The target is an EfeO-type cupredoxin-like domain-containing protein from Euzebya.

Target sequence: MWVLLAVTVSACAPTGDPAAPSTVAADGPPADTLAVGLTDFAIATSADRVVDGTVTLEVTNAGATAHDLRIAGDRADLRTDVLPPGGTTTITVTTAGEDALTLRCTLPGHRRQGMETSLSVTTEPPP

Starting antibody Fv, numbered sequentially along each chain: VH: QVQLQESGPGLVKPSQTLSLTCSFSGFSLSTPGVLLGWIRQPSGKGLEWLAHIDSKDNKDYNPSLKSRLTISKDTSKNQVSLKITSVTAADTAVYFCAHQDPSGSGKDYWGQGTLVTVSS VL: DIQMTQSTSSLSASVGDRVTITCRASQSISSYLNWYQQKPGKAVKLLIYYASNLQSGVPSRFSGSGSGTDYTLTISSLQQEDFATYFCQQIYDDPLTFGQGTKLEIK

Modelled complex:
Amino acid sequence: MWVLLAVTVSACAPTGDPAAPSTVAADGPPADTLAVGLTDFAIATSADRVVDGTVTLEVTNAGATAHDLRIAGDRADLRTDVLPPGGTTTITVTTAGEDALTLRCTLPGHRRQGMETSLSVTTEPPP
Amino acid sequence: QVQLQESGPGLVKPSQTLSLTCSFSGFSLSTPGVLLGWIRQPSGKGLEWLAHIDSKDNKDYNPSLKSRLTISKDTSKNQVSLKITSVTAADTAVYFCAHQDPSGSGKDYWGQGTLVTVSS
Amino acid sequence: DIQMTQSTSSLSASVGDRVTITCRASQSISSYLNWYQQKPGKAVKLLIYYASNLQSGVPSRFSGSGSGTDYTLTISSLQQEDFATYFCQQIYDDPLTFGQGTKLEIK
């Protein structure tokens, strides 16, 4: 169930100068397993909030170009290998003590084409 | 077929602004992920990356040179330009433009280069 | 900045020889490395991308290998047209930096 709704991604066009996409973030419980889809040129996630603790990212390159994923916060700084089209990988991120994580593709030019997004980290227990 | 050709003034006096143009064919700067950039090579020395521009007009510059560099594009003319202000003899080099394939495979196509000499 | 070092600046070899050219990064670059060929009066040509992938139209005698900080370009049977200078470039982080080059001369 790949949510190509990309609810947070498809809202990239508002002319209002939004400080953050976090206004959409409150709809579901924070995830401890997150699906991350890489396309040409966007990053889609199955949730925009993750648990404080440890989170598993299941990363799939669904694009026609090669992509990687860098995950960075105040403490975390992780990078996957370059994934060819159709490639997948799983990476575990320690989120304890983080307020947010930035996800981006590090291949030249891809971030600025749209391959950057953020996840909030929350201590709120799941409902 | 991707082709790129640089043009420039050949000779520039110190303190002036160096202007370079890359004319290209075989791709469009409007294509998402297309990246076009500038690299230079002083005589007998290594290659130095200067700047890139993409289809959304995002620009990245070599931090050591950023204050003197301006990259721009004219999509209707299939051209990318580079300006370097306040040139000195250290800016004498062969200047190349290069296209980076949007596939992210690292495939590059380069022009032949144009020599620019900064001389008083 | 990530420094790229090609410790050999000039190398002489005969047609038919196997030649290796090395490149070392100042930190791990996770195979984010390209190899280029530069001939006098000619455009720079990409040979190898992401450390080991052969660019279309490049002869199969060229190959790349390595990981972490250490990378090599190999020409398995040197030809007369392979006289050139060879550069590595890291594409891991900005600024995208190059090695100093290794000039290959054919006896």
């Amino acid at each position: 169930m790949w949510v190509l709704l990309a609810v947070t991604v498809s809202a990239c066009a508002p002319t209002g100068d939004p400080a953050a996409p976090s206004t959409v973030a409150a709809d579901g419980p924070p995830a401890d397993t997150l699906a991350v889809g890489l396309t040409d040129f966007a990053i889609a996630t199955s949730a925009d909030r993750v648990v404080d603790g440890t989170v598993t990212l299941e990363v799939t390159n669904a694009g026609a170009t090669a992509h990687d994923l860098r995950i960075a916060g105040d403490r975390a700084d992780l990078r996957t290998d370059v994934l060819p089209p159709g490639g997948t990988t799983t990476i575990t991120v320690t989120t304890a003590g983080e307020d947010a994580l930035t996800l981006r593709c590090t291949l030249p030019g891809h971030r600025r084409q749209g391959m950057e997004t953020s996840l909030s980290v929350t201590t709120e227990p799941p409902p | 077929q991707v082709q790129l050709q640089e043009s420039g003034p050949g000779l520039v006096k110190p303190s002036q602004t160096l202007s370079l143009t890359c004319s290209f064919s075989g791709f469009s700067l409007s294509t998402p992920g297309v990246l076009l950039g500038w690299i230079r090579q002083p005589s007998g020395k290594g290659l130095e990356w200067l700047a890139h521009i993409d289809s959304k007009d995002n620009k990245d510059y070599n931090p050591s040179l950023k204050s003197r560099l301006t990259i721009s594009k004219d999509t209707s003319k299939n051209q990318v330009s580079l300006k370097i202000t306040s040139v000195t003899a250290a800016d004498t080099a062969v200047y190349f433009c290069a296209h980076q394939d949007p596939s992210g495979s690292g495939k590059d196509y380069w022009g032949q280069g144009t020599l620019v000499t900064v001389s008083s | 900045d990530i420094q790229m070092t090609q410790s050999t600046s000039s190398l002489s070899a005969s047609v038919g020889d196997r030649v290796t050219i090395t490149c070392r990064a100042s930190q791990s670059i996770s195979s984010y490395l390209n190899w280029y060929q530069q001939k006098p009066g000619k455009a720079v040509k990409l040979l190898i991308y992401y450390a080991s992938n052969l660019q279309s139209g490049v002869p199969s005698r060229f190959s790349g290998s390595g990981s972490g900080t250490d990378y090599t370009l190999t020409i398995s049977s040197l030809q007369q047209e392979d006289f050139a200078t060879y550069f590595c470039q890291q594409i891991y982080d900005d600024p995208l930096t190059f090695g100093q080059g290794t000039k290959l001369e054919i006896k």

Every structure and outcome here is computed by a predictive model, and none comes from a binding experiment.

The first mutant has serine in place of H:Asp60 on the heavy chain and methionine in place of L:Ser30 on the light chain. The predicted effect is strongly negative. H:Asp60 forms a salt bridge with the target's Arg112 (target residues carry no prefix), while L:Ser30 has no lasting contact. The mutant cannot be placed reliably on the target, leaving the cause open.

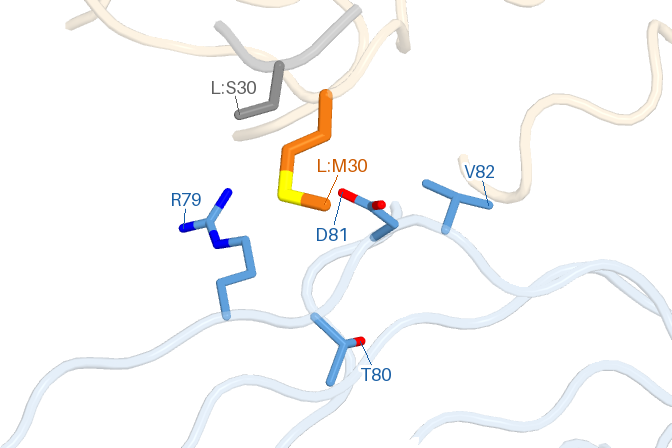
Methionine (orange) in place of L:Ser30 (gray), overlaid on the earlier pose, with target Arg79, Thr80, Asp81 and Val82 in blue. These views use one predicted model apiece and draw its polar contacts as dashes; the discussion ignores those that don't recur across predictions.

Serine in place of H:Asp60 returns, now with phenylalanine in place of H:Lys107. This mutant comes out ahead of the starting design in the prediction, and both changes are kept. The salt bridge gives way to a glancing contact, but H:Lys59 gains a backbone hydrogen bond to Arg112. Neither residue at H:107 touches the target steadily. Arg112 apparently can be held without that acidic partner.

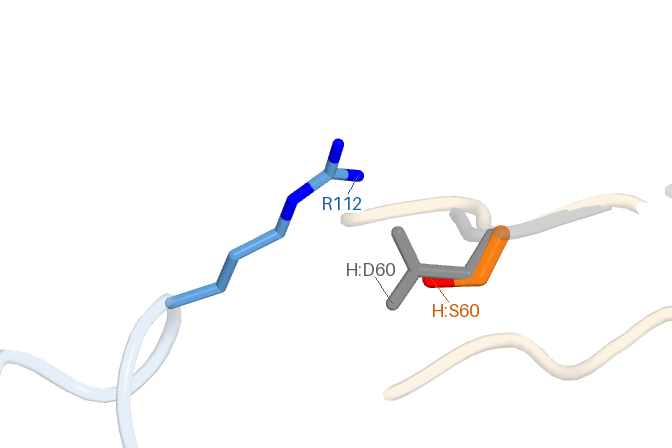
Serine in place of H:Asp60, beside target Arg112.

Alanine in place of H:Gly33 and aspartate in place of H:Gly104 bring a large predicted loss against the best design so far. The backbone of H:Gly33 hydrogen-bonds to Gln113, and H:Gly104 grazes Pro108 and His110. No dependable pose emerges, perhaps because one or both sites lack room for a side chain.

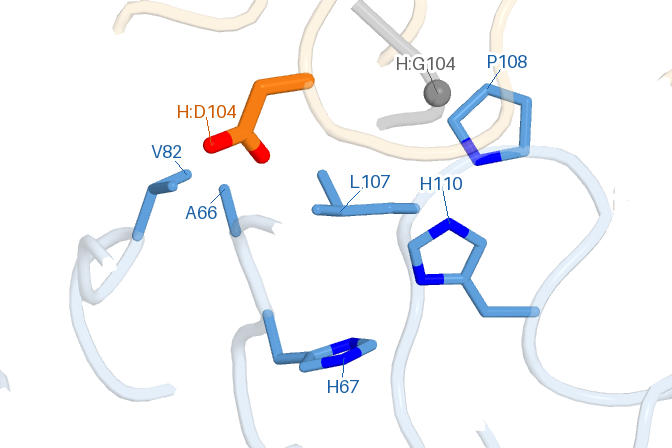
Aspartate in place of H:Gly104, overlaid on the earlier pose near target Ala66, Leu107, Pro108 and His110.

With threonine in place of H:Ser55 and glutamate in place of L:Tyr92, the modelled interaction gets much weaker. H:Ser55 hydrogen-bonds to Gln113, while L:Tyr92 lies against Arg79 and makes a backbone hydrogen bond to it. The new contacts are uncertain, but threonine's extra methyl may crowd its site, or an opposite charge may be a poor substitute for a ring beside the arginine.

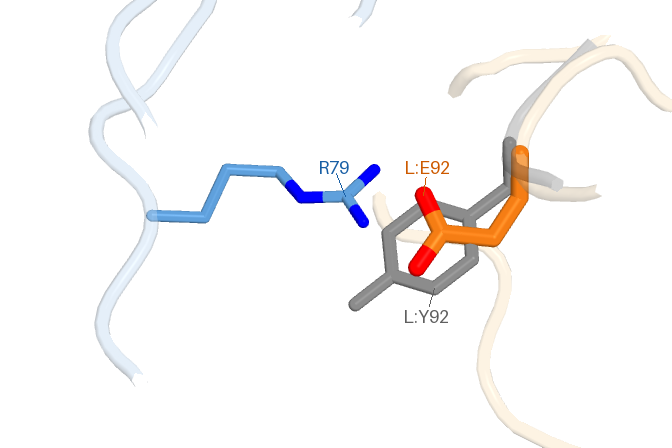
Glutamate in place of L:Tyr92, overlaid on the earlier pose beside target Arg79.

The next mutant, with tyrosine in place of H:Gly33 and serine in place of H:Asp54, is far inferior by the score. Both original residues hydrogen-bond to Gln113, and the mutant finds no convincing orientation. A bulky ring could distort the loop, and serine may not reach as far as the carboxylate.

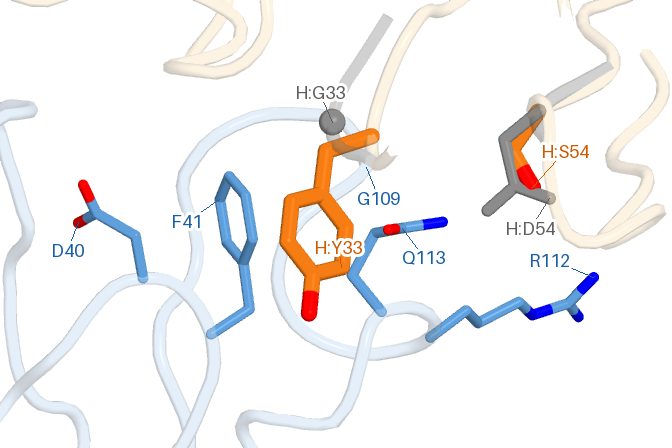
Tyrosine in place of H:Gly33 and serine in place of H:Asp54, overlaid on the earlier pose near target Phe41, Arg112 and Gln113.

Glutamate in place of H:Asn58, together with glutamine in place of L:Tyr92, comes out far behind in the prediction. H:Asn58 rests on Arg112 and hydrogen-bonds to its backbone. Glutamate lacks the amide's hydrogen-bond donor, and glutamine offers Arg79 no aromatic face. Either could matter, though the modelled complex is too uncertain to tell.

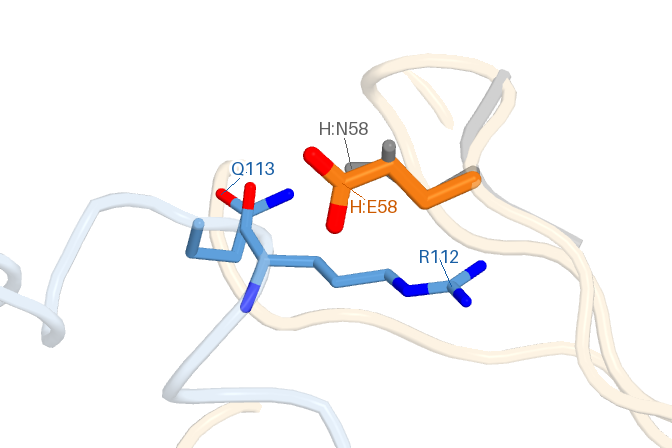
Glutamate in place of H:Asn58, overlaid on the earlier pose beside target Arg112 and Gln113.

Methionine in place of L:Ser30 and glutamate in place of L:Asp93 give a predicted gain, and both are carried forward. Methionine reaches Arg79 and settles against it, where serine has no steady contact. L:Asp93 has a salt bridge to that arginine, whereas glutamate makes no lasting contact. The added packing may outweigh the lost ion pair. Both changes from the first mutant now sit in the best design so far, so their effect seems to depend on context.

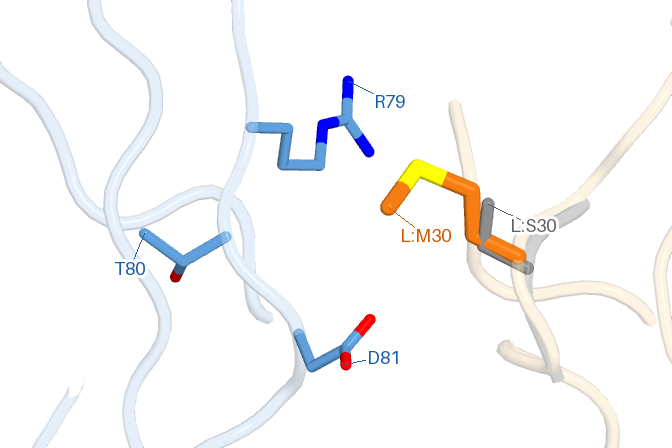
Methionine in place of L:Ser30, with target Arg79, Thr80 and Asp81.

For threonine in place of H:Lys56 and tyrosine in place of H:Gly104, the predicted effect is sharply negative. The lysine runs along Gln113 and hydrogen-bonds to its backbone, which threonine may be too short to do. No trustworthy pose results, as with the earlier replacement of H:Gly104, consistent with limited space near Pro108 and His110.

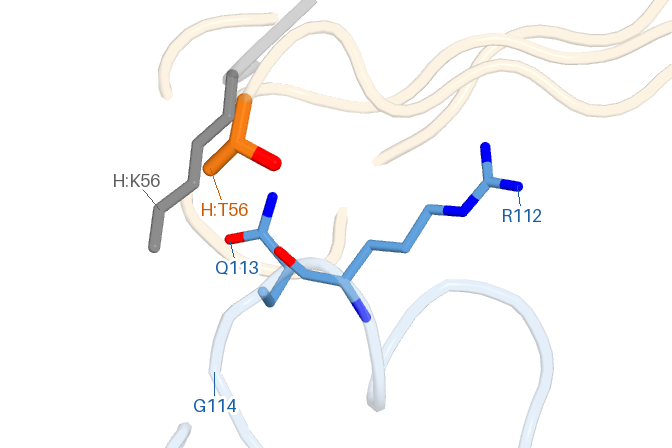
Threonine in place of H:Lys56, overlaid on the earlier pose with target Arg112, Gln113 and Gly114.

A mutant with glycine in place of H:Ser55 and lysine in place of L:Tyr92 is greatly inferior by the score. Glycine removes the hydroxyl that bonds to Gln113, and lysine exchanges the ring beside Arg79 for a positive charge. Both are plausible liabilities, although the mutant's placement is unresolved.

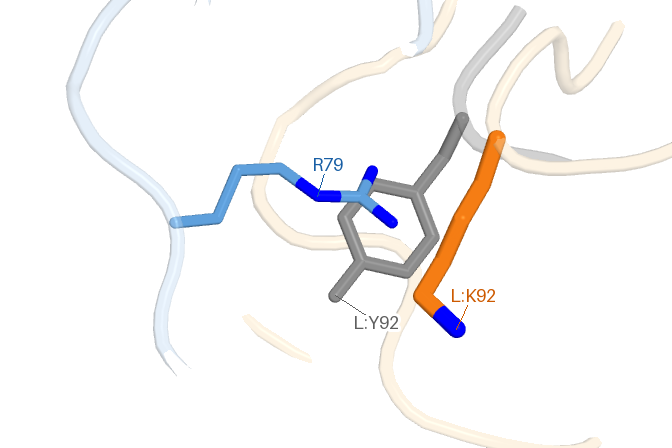
Lysine in place of L:Tyr92, beside target Arg79.

Threonine in place of H:Lys56, this time with glutamine in place of L:Tyr32, makes the modelled interaction far weaker. L:Tyr32 hydrogen-bonds to Asp68 and nestles among Asp68, Arg79, Val82 and Leu107. Glutamine probably cannot cover so broad a patch, but there is no reliable pose, and the lysine's hold on Gln113 is removed at the same time.

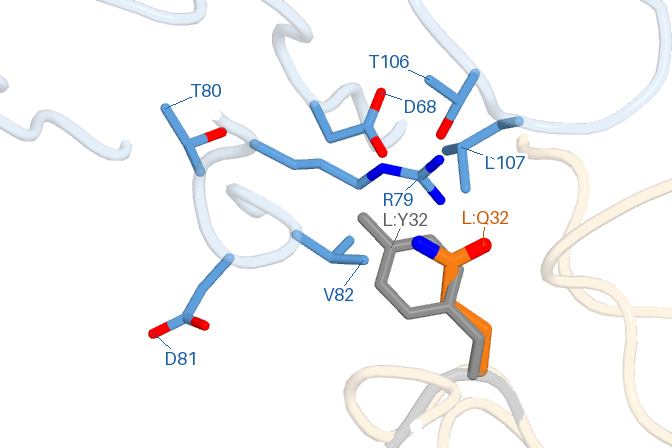
Glutamine in place of L:Tyr32, overlaid on the earlier pose among target Asp68, Arg79, Val82 and Leu107.

Tyrosine in place of L:Gln55 and valine in place of L:Ile91 produce a large predicted loss. Position L:55 has no steady target contact before or after. Isoleucine presses against Pro108, whereas valine, one carbon smaller, only brushes it, and L:Tyr50 loses contact with Ala66. Looser packing on the proline may contribute, though an indirect effect from L:55 cannot be excluded.

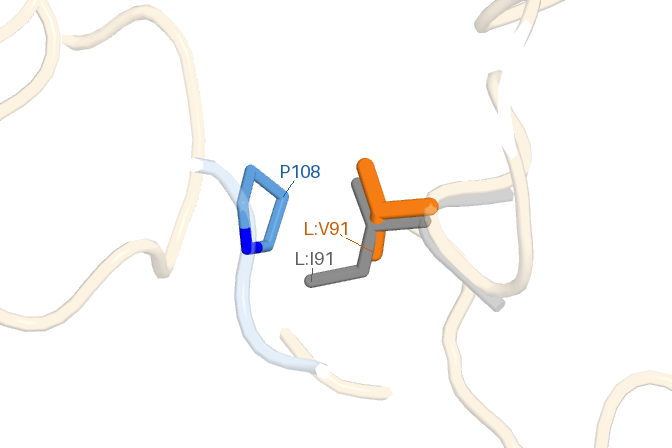
Valine in place of L:Ile91, beside target Pro108.

With arginine in place of H:Lys59 and lysine in place of L:Tyr92, the design falls far behind in the prediction. Arginine preserves the backbone hydrogen bond to Arg112. The new lysine still lies against Arg79, but loses the backbone hydrogen bond and brings like charges together, making it the likelier cause. L:Tyr50 again parts from Ala66.

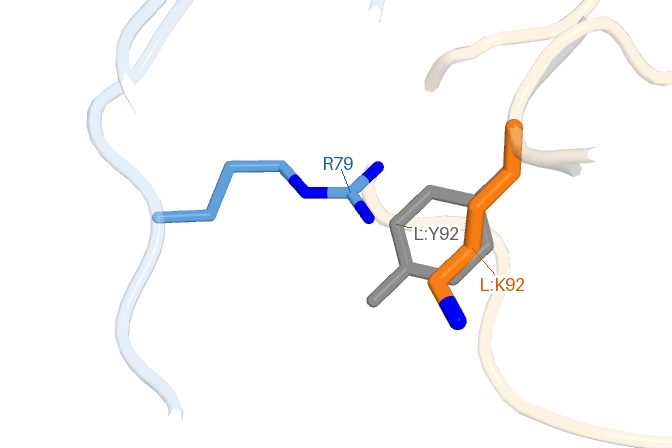
Lysine in place of L:Tyr92, shown with target Arg79.

Histidine in place of H:Ser55, paired with phenylalanine in place of L:Tyr50, is inferior by the score. Histidine only skims Gln113, to which serine hydrogen-bonds. Phenylalanine retains the tyrosine's contacts with Val82 and Leu107 but not Ala66. The missing hydrogen bond is a reasonable explanation, though the two changes are not separated.

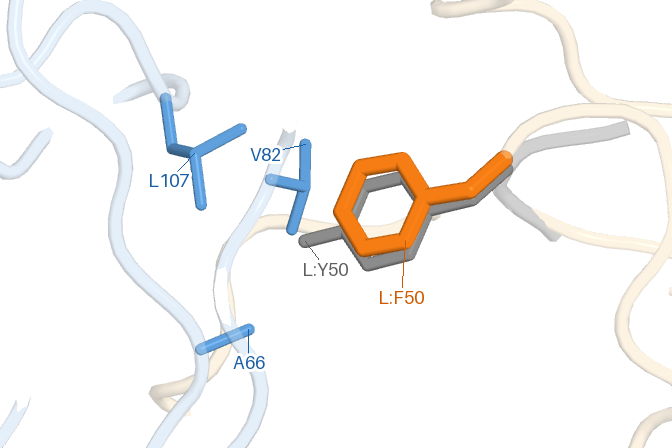
Phenylalanine in place of L:Tyr50, with target Ala66, Val82 and Leu107.

Threonine in place of H:Pro102 and leucine in place of H:Ser103 have a strongly negative predicted effect. In the best design so far, both positions make backbone hydrogen bonds to His110, whereas the mutant has no well-defined pose. Such bonds depend on loop shape, which losing proline's rigidity or adding leucine's bulk could alter.

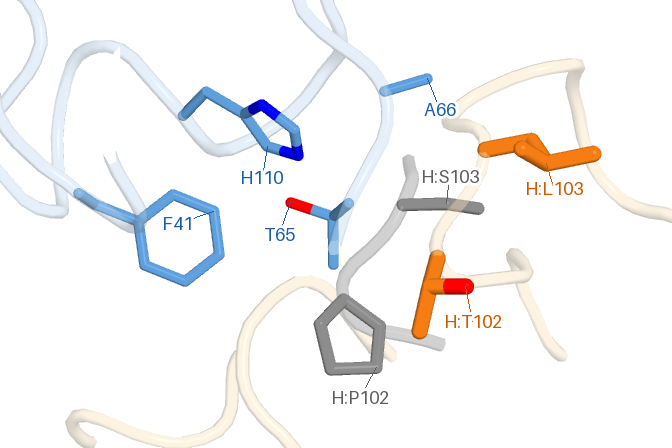
Threonine in place of H:Pro102 and leucine in place of H:Ser103, with target Phe41, Thr65, Ala66 and His110.

Asparagine in place of H:Pro32 and glycine in place of L:Tyr32 leave the modelled interaction much weaker. The proline sits against Phe41, a nonpolar contact that asparagine is less suited to make. Glycine removes the whole side chain spanning Asp68, Arg79, Val82 and Leu107. Losing packing on both chains may explain why no credible complex emerges.

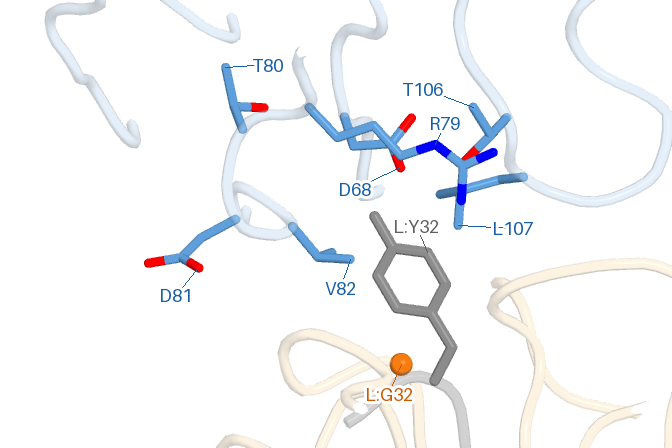
Glycine in place of L:Tyr32, among target Asp68, Arg79, Val82 and Leu107.

Valine in place of L:Leu33 and phenylalanine in place of L:Leu96 make a mutant that is superior by the score, and both are kept. Neither residue at L:33 contacts the target steadily. At L:96, leucine hardly reaches Pro108, while phenylalanine packs against it. Aromatic rings pair well with proline, so this contact plausibly supplies the gain. L:Tyr50 loses Ala66 here too, suggesting that contact is dispensable.

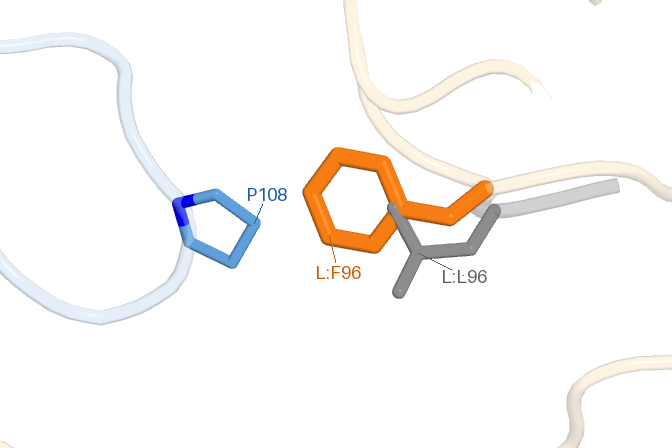
Phenylalanine in place of L:Leu96, beside target Pro108.

This mutant is the best design overall and comes out far ahead of the start in the prediction. Its changes are H:Ser60, H:Phe107, L:Met30, L:Val33, L:Glu93 and L:Phe96.

Final sequence: VH: QVQLQESGPGLVKPSQTLSLTCSFSGFSLSTPGVLLGWIRQPSGKGLEWLAHIDSKDNKSYNPSLKSRLTISKDTSKNQVSLKITSVTAADTAVYFCAHQDPSGSGFDYWGQGTLVTVSS VL: DIQMTQSTSSLSASVGDRVTITCRASQSIMSYVNWYQQKPGKAVKLLIYYASNLQSGVPSRFSGSGSGTDYTLTISSLQQEDFATYFCQQIYEDPFTFGQGTKLEIK

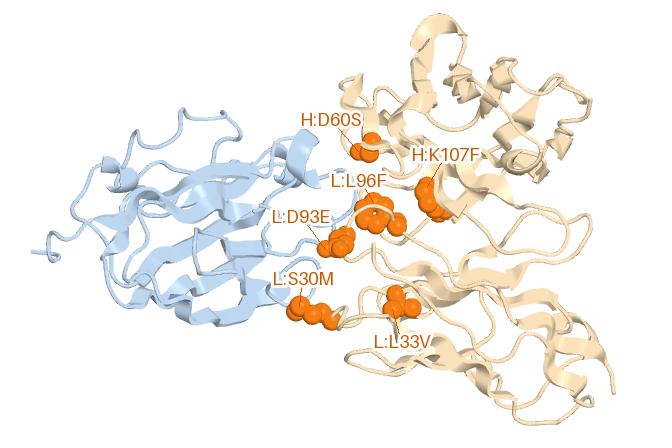
The whole final complex, with the target pale blue, the binder pale orange and side chains that differ from the start as orange spheres.

Against this target, the predictions favor hydrogen bonding from the heavy chain to the helical residues His110, Arg112 and Gln113. H:Asp54, H:Ser55, H:Lys56 and H:Asn58 supply polar side chains, while H:Gly33, H:Lys59 and H:Pro102 contribute backbone bonds. Pro108 is best surrounded by ample nonpolar side chains, here H:Leu35, L:Ile91 and L:Phe96, with H:Pro32 covering Phe41 and H:Ser103 meeting Thr65. On the light chain, the predictions favor rings at L:32 and L:50 over Val82 and Leu107, a hydrogen bond from L:Tyr32 to Asp68, and methionine at L:30 and tyrosine at L:92 against Arg79. The salt bridges to both target arginines appear expendable.

Because the changes come in pairs, each single-residue preference remains an inference. Within that limit, the predictions argue against enlarging H:Gly33 or H:Gly104, disturbing the partners of Gln113, shrinking L:Tyr32 or L:Ile91, and trading the ring at L:92 for a charged or amide side chain.